Client: The target is a minor tail protein from Caudoviricetes.

Target sequence: MSLVPIPLVVSQRISELATRRAREGLSRRNWSEAARASLQPAPAVGQVGIKTSLRYLMYQNRGIKPFLMTSLEGKTVPIKGKLFRVKGVGLPGWGYQDRKYNPIKGSIWREQRWRHPGIRPERFLENAISQAILESKAGLQEEVMRALRGEQER

Starting minibinder: MSNKNMVKLSTEDIKKILEIFDKLGDPKVIGEVAAKFIEGGSEYELEIFVLVIVALSIEAKKNGDEELYKKYEKILDELYDAIDEKEENQ

Here is the predicted structure of the unmutated complex.
């Protein structure tokens, strides 16, 4: 038996609470007022959500895997006031065909790498939703139970 | 969870979160439940479990229950390790 979606009024309540908790979290991390204001509830029938107009907040939330900055190859970059020529991009060490399961040692030593370390996912938006669900648990369980029964109003 | 500019949870996601909250109402079973998710859970199931543990960890810290907070932090470390391992195996 498939789930009957939670009603919009419940989704609105939870999404608004979650947005407030997310803004509080950003405030404790000293994020700007613009960043905090960019968070808005994104409710719909059957779902709760938070949206942001700031793309970099979503990158912080979801993370970015580390990647090689190949666009820097052959260029000169300043680091701590000194100029360094980027001869190549990659981790210092021997090249591999395989990462960890079938390591095959590479034949090329690379002395320098220009690797963006990525951004570790914080998932602060999802955490704020979970926090809002916990804070609303008793009332929300009653609403979810009614939705699961599929009862129609008369 | 697919929209670039938003995070959303469906009714099914919310139901799973509530079910796990109910299982973890007794702190004594936290380790057993976590071990089950780590051993047999999909990446999705592990992600849902992380959301539950973070919420409980925040509540424990607000209540001043330092021992319970530390227990949740240890479980979170294990969960993140398990998620990282599944990503490496993709």
């Amino acid at each position: 038996m498939s789930l009957v979606p939670i009603p919009l009024v419940v989704s609105q309540r939870i999404s608004e609470l979650a947005t407030r908790r997310a803004r509080e979290g950003l405030s404790r991390r000293n994020w700007s007022e613009a960043a905090r204001a960019s968070l808005q509830p994104a409710p719909a029938v059957g779902q709760v959500g938070i949206k942001t107009s700031l793309r970099y907040l979503m990158y912080q939330n979801r993370g970015i895997k580390p990647f090689l900055m190949t666009s820097l190859e052959g260029k000169t970059v300043p680091i701590k006031g000194k100029l360094f020529r980027v001869k190549g991009v990659g981790l210092p060490g021997w090249g591999y065909q395989d990462r960890k399961y079938n390591p095959i040692k590479g034949s090329i030593w690379r002395e320098q790498r220009w690797r963006h370390p990525g951004i570790r996912p914080e998932r602060f938006l999802e955490n704020a939703i979970s926090q809002a669900i916990l804070e609303s648990k008793a009332g929300l369980q009653e609403e979810v139970m009614r939705a699961l029964r599929g009862e129609q109003e008369r | 969870m697919s929209n670039k500019n938003m995070v959303k949870l469906s009714t099914e996601d919310i139901k799973k979160i509530l079910e796990i909250f109910d299982k973890l109402g007794d702190p004594k079973v936290i380790g057993e439940v976590a071990a089950k998710f780590i051993e047999g859970g999909s990446e999705y199931e592990l992600e849902i479990f992380v959301l539950v543990i973070v919420a409980l960890s925040i509540e424990a810290k607000k209540n001043g229950d330092e021992e319970l907070y530390k227990k949740y932090e240890k479980i979170l470390d294990e969960l993140y390790d398990a998620i990282d391992e599944k990503e490496e195996n993709q």

Consultant: Every structure and outcome here reflects a computed prediction of the interface rather than a laboratory measurement.

Client: Is predicted binding better after Phe21His and Leu51Ala in the binder, or not?

Consultant: Not. It's far worse, with no reliable pose. In the starting binder, Phe21 on the first helix rests against target Ile133, Leu134 and Lys137, while Leu51 on the third helix meets target Glu126. Losing nonpolar surface is a likely cause, though either replacement could be responsible.

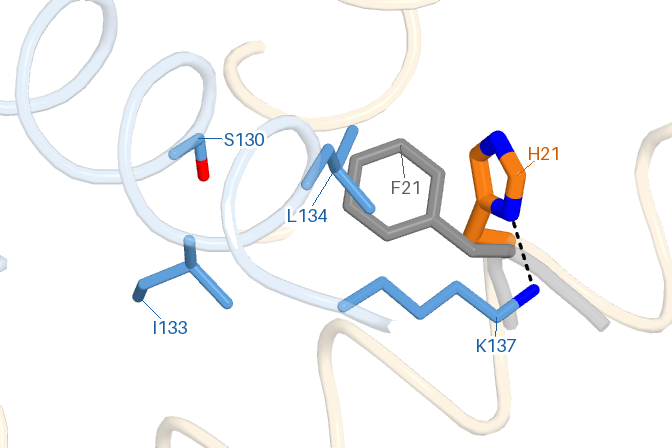
Phe21His near target Ile133, Leu134 and Lys137, with the old side chain gray, the new one orange and target residues blue. Dashes in these pictures mark polar contacts in a single prediction; a bond that most other predictions lack is treated as absent in the text.

Client: What would you expect Val52Thr and Glu59Leu to do to binding strength?

Consultant: Probably weaken it. On the binder's third helix, position 52 only grazes target Ser130 with either side chain. Glu59 lies against target Leu134, which the new leucine hardly reaches. That looser fit may matter, as may threonine's added polarity.

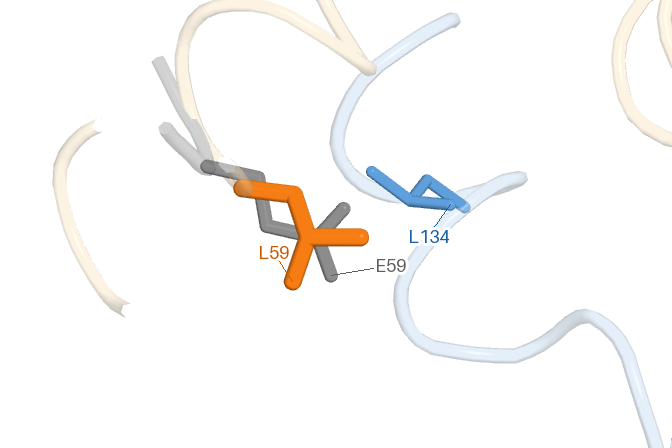
Glu59Leu beside target Leu134.

Client: Rank Thr11Glu with Ala55Glu against the running best: which binds more strongly?

Consultant: The running best, by a wide predicted margin. Binder Thr11 hydrogen-bonds to the target backbone at Ile6 and Gly46, and binder Ala55 fits against target Ser130 and Leu134. The variant cannot be placed with confidence; a long, charged glutamate plausibly overfills one or both sites.

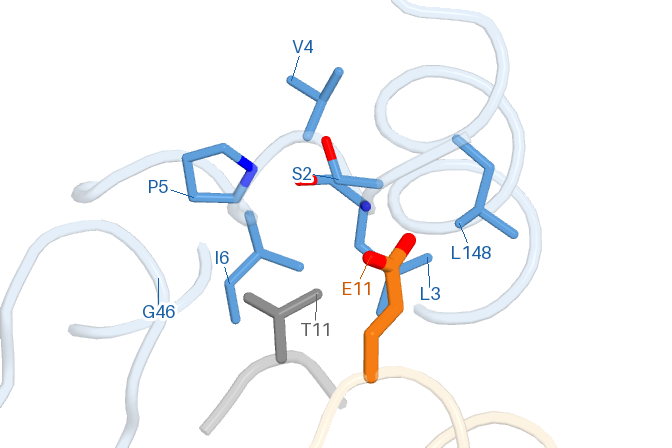
Thr11Glu laid onto the earlier design's pose, near target Leu3, Pro5, Ile6 and Gly46.

Client: Is complex formation favoured or disfavoured by Ser2Gly and Glu47Lys?

Consultant: Neither; it is predicted to be about the same, so they aren't kept. Binder position 2, in a loop, has no lasting contact either way. Binder Glu47 skims target Arg123, and lysine puts a like charge beside it, while binder Leu56 loses target Leu134. These shifts appear tolerated.

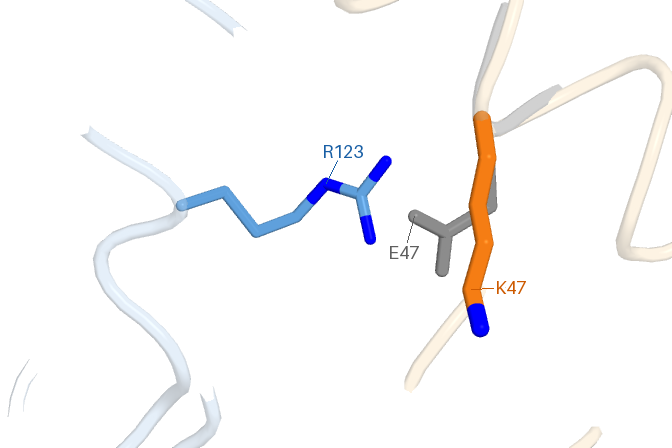
Glu47Lys beside target Arg123.

Client: Evaluate Ile58Gly with Gln90His: better binder, worse binder, or equivalent?

Consultant: Worse binder, as modelled. Ile58 on the binder's third helix leans on target Gln131; glycine gives that up and may also loosen the helix. Elsewhere, binder Lys4 loses its hydrogen bond to target Arg62. Binder position 90 has no steady contact before or after, making the glycine the likelier cause.

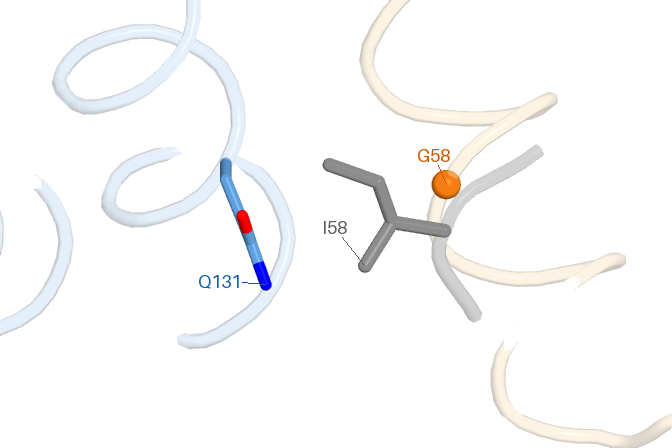
Ile58Gly beside target Gln131.

Client: Do Leu9Phe and Glu87Lys weaken or strengthen the binder's grip?

Consultant: They are predicted to strengthen it, and this variant becomes the running best. Position 9 on the binder's strand keeps its backbone pairing with target Val48 and its contact with Ile129, and the ring also reaches target Glu126. That wider coverage may explain the gain. Binder position 87 makes no steady contact, but its effect isn't isolated.

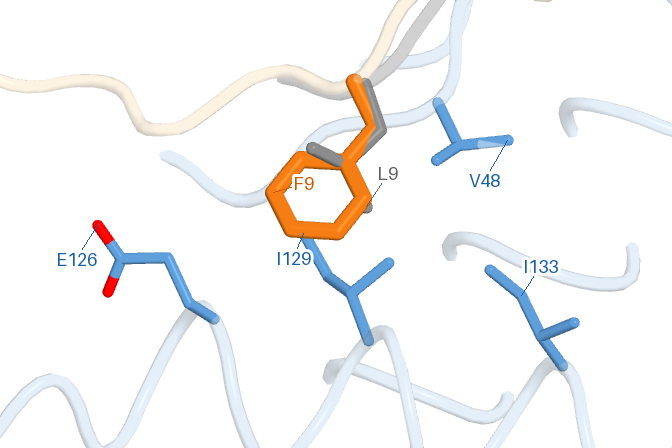
Leu9Phe among target Val48, Glu126, Ile129 and Ile133.

Client: Is binding better after Phe9Ile and Phe21Leu, or not?

Consultant: No, it's predicted to be worse. Binder Ile9 preserves the backbone pairing but no longer reaches target Glu126. Binder Leu21 still meets target Leu134 and adds Lys137, so the contacts point more toward position 9, although losing either ring could hurt.

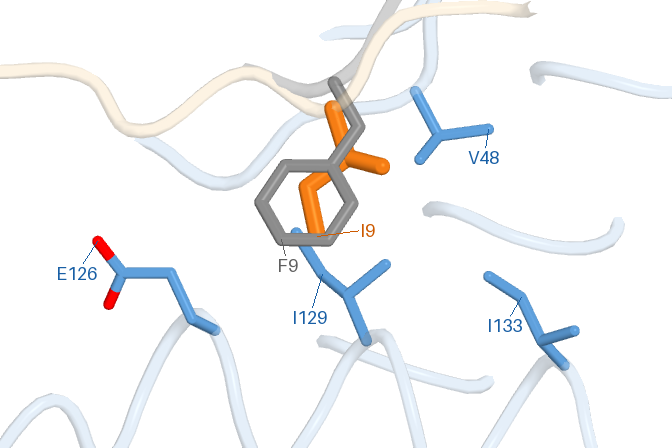
Phe9Ile among target Val48, Glu126, Ile129 and Ile133.

Client: What would you expect from Thr11Ile and Leu18Ile, if anything?

Consultant: Probably much weaker binding, and no dependable pose emerges. Both sit on the binder's first helix. Isoleucine lacks the hydroxyl that Thr11 can offer the target backbone. At position 18, branching nearer the backbone may spoil the fit leucine has with target Ile133, Lys137, Met145 and Leu148.

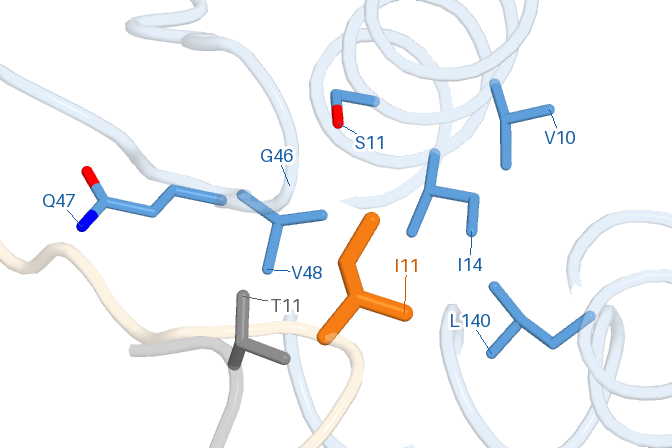
Thr11Ile near target Gly46, Gln47 and Val48.

Client: Which binds more strongly, the running best or a variant with Glu12Lys and Glu59Gln?

Consultant: Neither; the predictions look equivalent, so the running best stays. Binder Lys12 makes less contact with target Leu3 than glutamate does, while binder Gln59 retains target Leu134. This suggests that neither position needs a negative charge.

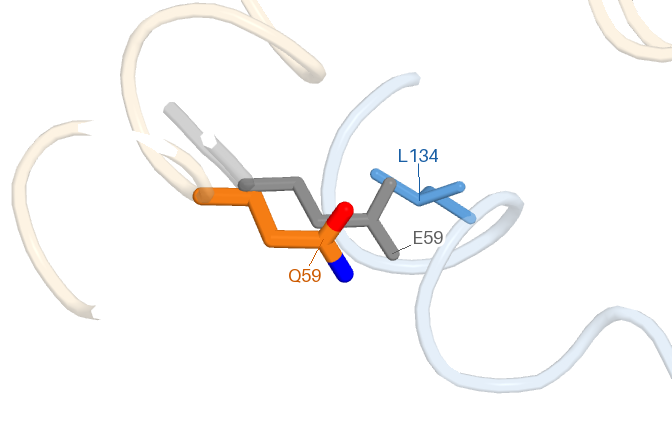
Glu59Gln beside target Leu134.

Client: Do Met6Leu and Leu18Phe favour or disfavour complex formation?

Consultant: They disfavour it in the prediction. Met6 on the binder's strand nestles against target Ala42 and Lys51; leucine merely brushes them and loses the backbone hydrogen bond to target Arg62. Binder Phe18 keeps target Lys137 and Met145 but loses Ile133 and Leu148. Both replacements are hydrophobic, so shape seems to be the problem.

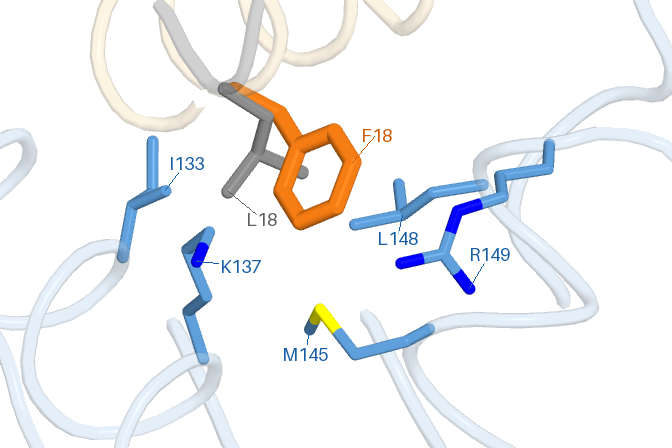
Leu18Phe near target Ile133, Lys137, Met145 and Leu148.

Client: Evaluate Met6Phe with Leu51His: better, worse, or equivalent?

Consultant: A worse binder is expected. Binder Phe6 holds target Lys51 but not Ala42, perhaps because a ring adapts less readily than methionine. Binder His51 hydrogen-bonds to target Asn127, but Leu51's backbone bond to target Ser130 disappears, as do binder Ala55's contacts with target Ser130 and Leu134. A new hydrogen bond need not repay lost packing.

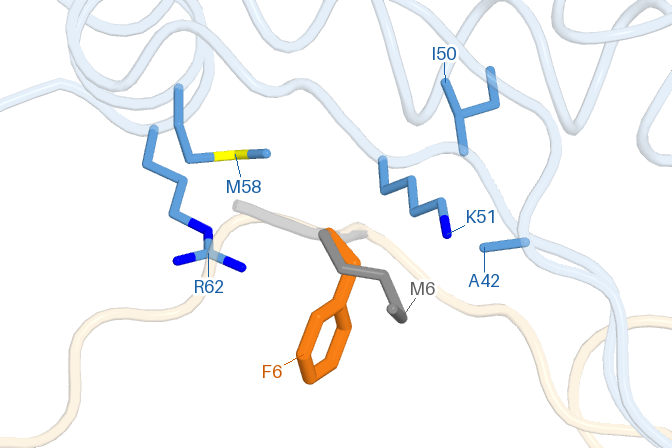
Met6Phe near target Ala42, Lys51 and Arg62.

Client: Do Phe9Ile and Ala55Asn weaken or strengthen the grip?

Consultant: They weaken the predicted grip greatly, leaving no convincing pose. Phe9Ile also appears in the milder setback with Phe21Leu, so suspicion falls on binder Asn55. Like glutamate, it may be too large and polar for alanine's place against target Ser130 and Leu134.

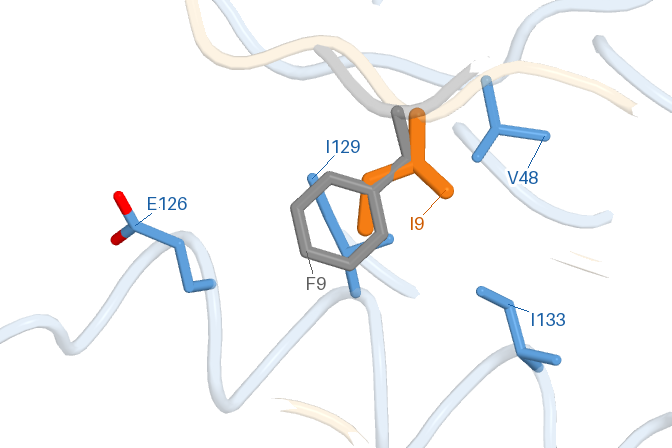
Phe9Ile with target Val48, Glu126, Ile129 and Ile133.

Client: Is binding better after Val52Ser and Leu56Ile?

Consultant: No, it's computed to be far worse. Binder position 52 still just grazes target Ser130, and binder Ile56 retains little of leucine's contact with target Leu134. Such small contact changes don't explain so large a drop.

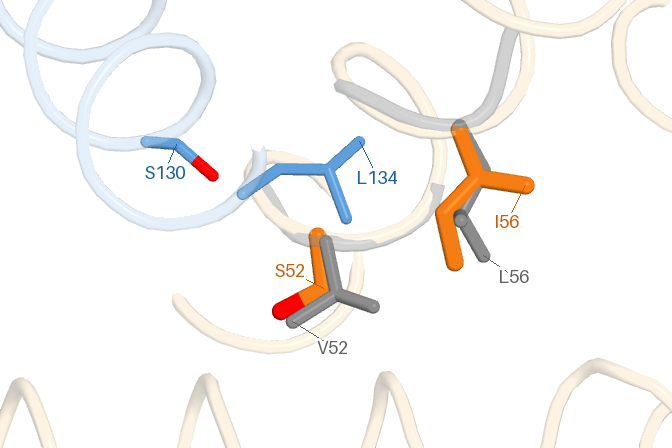
Leu56Ile and Val52Ser near target Ser130 and Leu134.

Client: What should Asn5Phe and Val52Leu do to binding strength?

Consultant: Probably weaken it severely; the variant has no trustworthy placement. In the running best, binder Asn5, just before the strand, pairs backbones with target Thr52, and binder Val52 scarcely meets target Ser130. Extra bulk might disturb that pairing or the binder's own fold, but the contacts can't settle it.

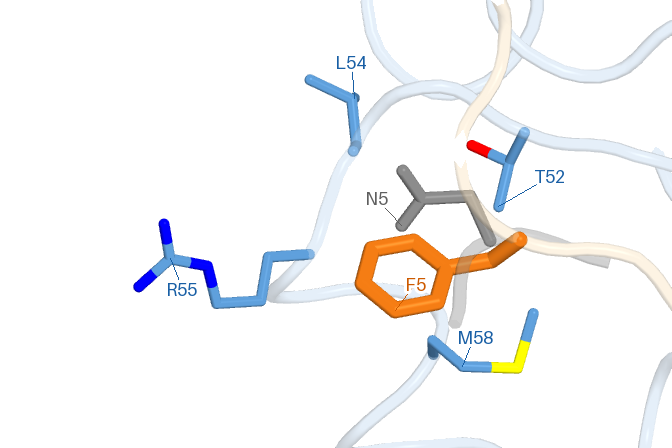
Asn5Phe near target Thr52, Leu54, Arg55 and Met58.

Client: Rank Lys8Trp with Val52Ala against the running best.

Consultant: The variant is predicted to bind more strongly and becomes the running best. Binder Trp8 lies against target Gln47, as lysine does, and binder Ala52 remains marginal to target Ser130. Binder Phe9 gains target Ile133, and binder Ile17 gains target Ser130, though the strand loses contacts with target Arg62 and Met58. The broad ring, the smaller alanine or both may improve the seating.

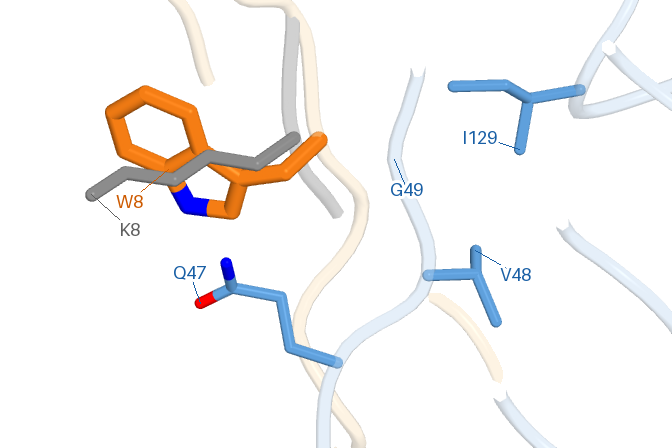
Lys8Trp near target Gln47, Val48, Gly49 and Ile129.

Client: Is complex formation favoured or disfavoured by Phe21Gln and Asp84Glu?

Consultant: Strongly disfavoured, according to the prediction. Binder Phe21 spans target Ile133, Leu134 and Lys137, whereas glutamine keeps only Leu134. The contacts just gained by binder Phe9 and Ile17 vanish too. Position 84, on the binder's fourth helix, has no steady contact either way, so the missing ring is the likelier cause.

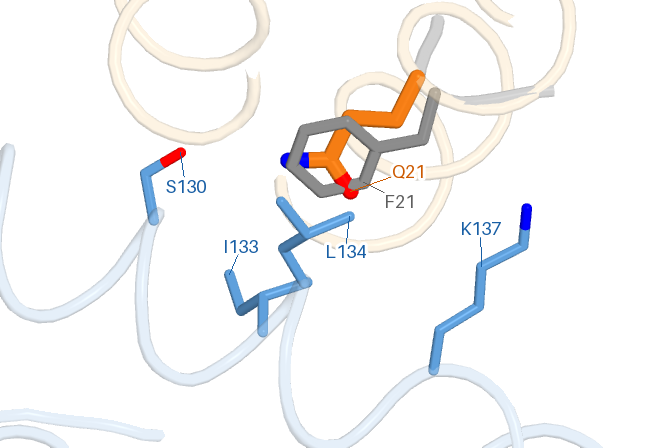
Phe21Gln near target Ser130, Ile133, Leu134 and Lys137.

Client: Which design is best overall?

Consultant: The one carrying Lys8Trp, Leu9Phe, Val52Ala and Glu87Lys. It is predicted to bind far better than the start, with a confidently modelled interface.

Its sequence: MSNKNMVWFSTEDIKKILEIFDKLGDPKVIGEVAAKFIEGGSEYELEIFVLAIVALSIEAKKNGDEELYKKYEKILDELYDAIDEKKENQ

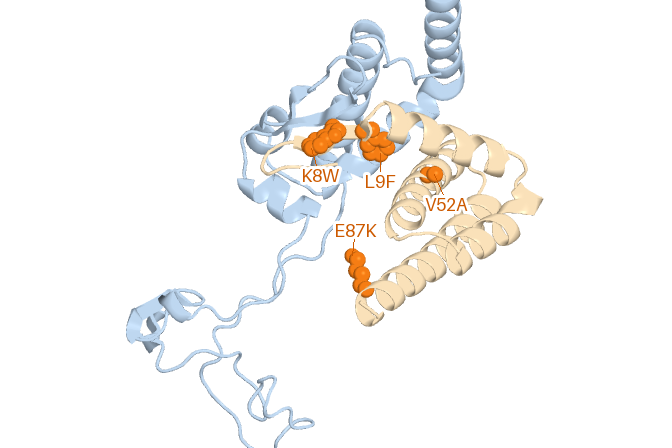
The whole final complex, with the target pale blue, the binder pale orange and side chains that differ from the start as orange spheres.

Client: What does this target want from a binder?

Consultant: The predictions favour a strand-like stretch in which binder positions 5, 7 and 9 pair backbones with target Thr52, Ile50 and Val48. They prefer flexible methionine at binder position 6, aromatic rings at 8 and 9, and threonine at 11 to hydrogen-bond with the target backbone.

Along the target helix bearing Ile133 and Leu134, they favour closely fitting nonpolar side chains: binder Leu18, Phe21, Leu51, Leu56 and Ile58, with small alanines at 52 and 55. Binder Asp22, Glu47 and Lys62 form modelled salt bridges with target Lys137, Arg123 and Glu135, respectively, though charge changes at binder positions 12, 47 and 59 can be tolerated.

On the binder, the predictions argue against polar residues at 21 or 52, larger polar ones at 55, glycine at 58 and losing Thr11. Because the replacements come in pairs, each single-position preference remains an inference.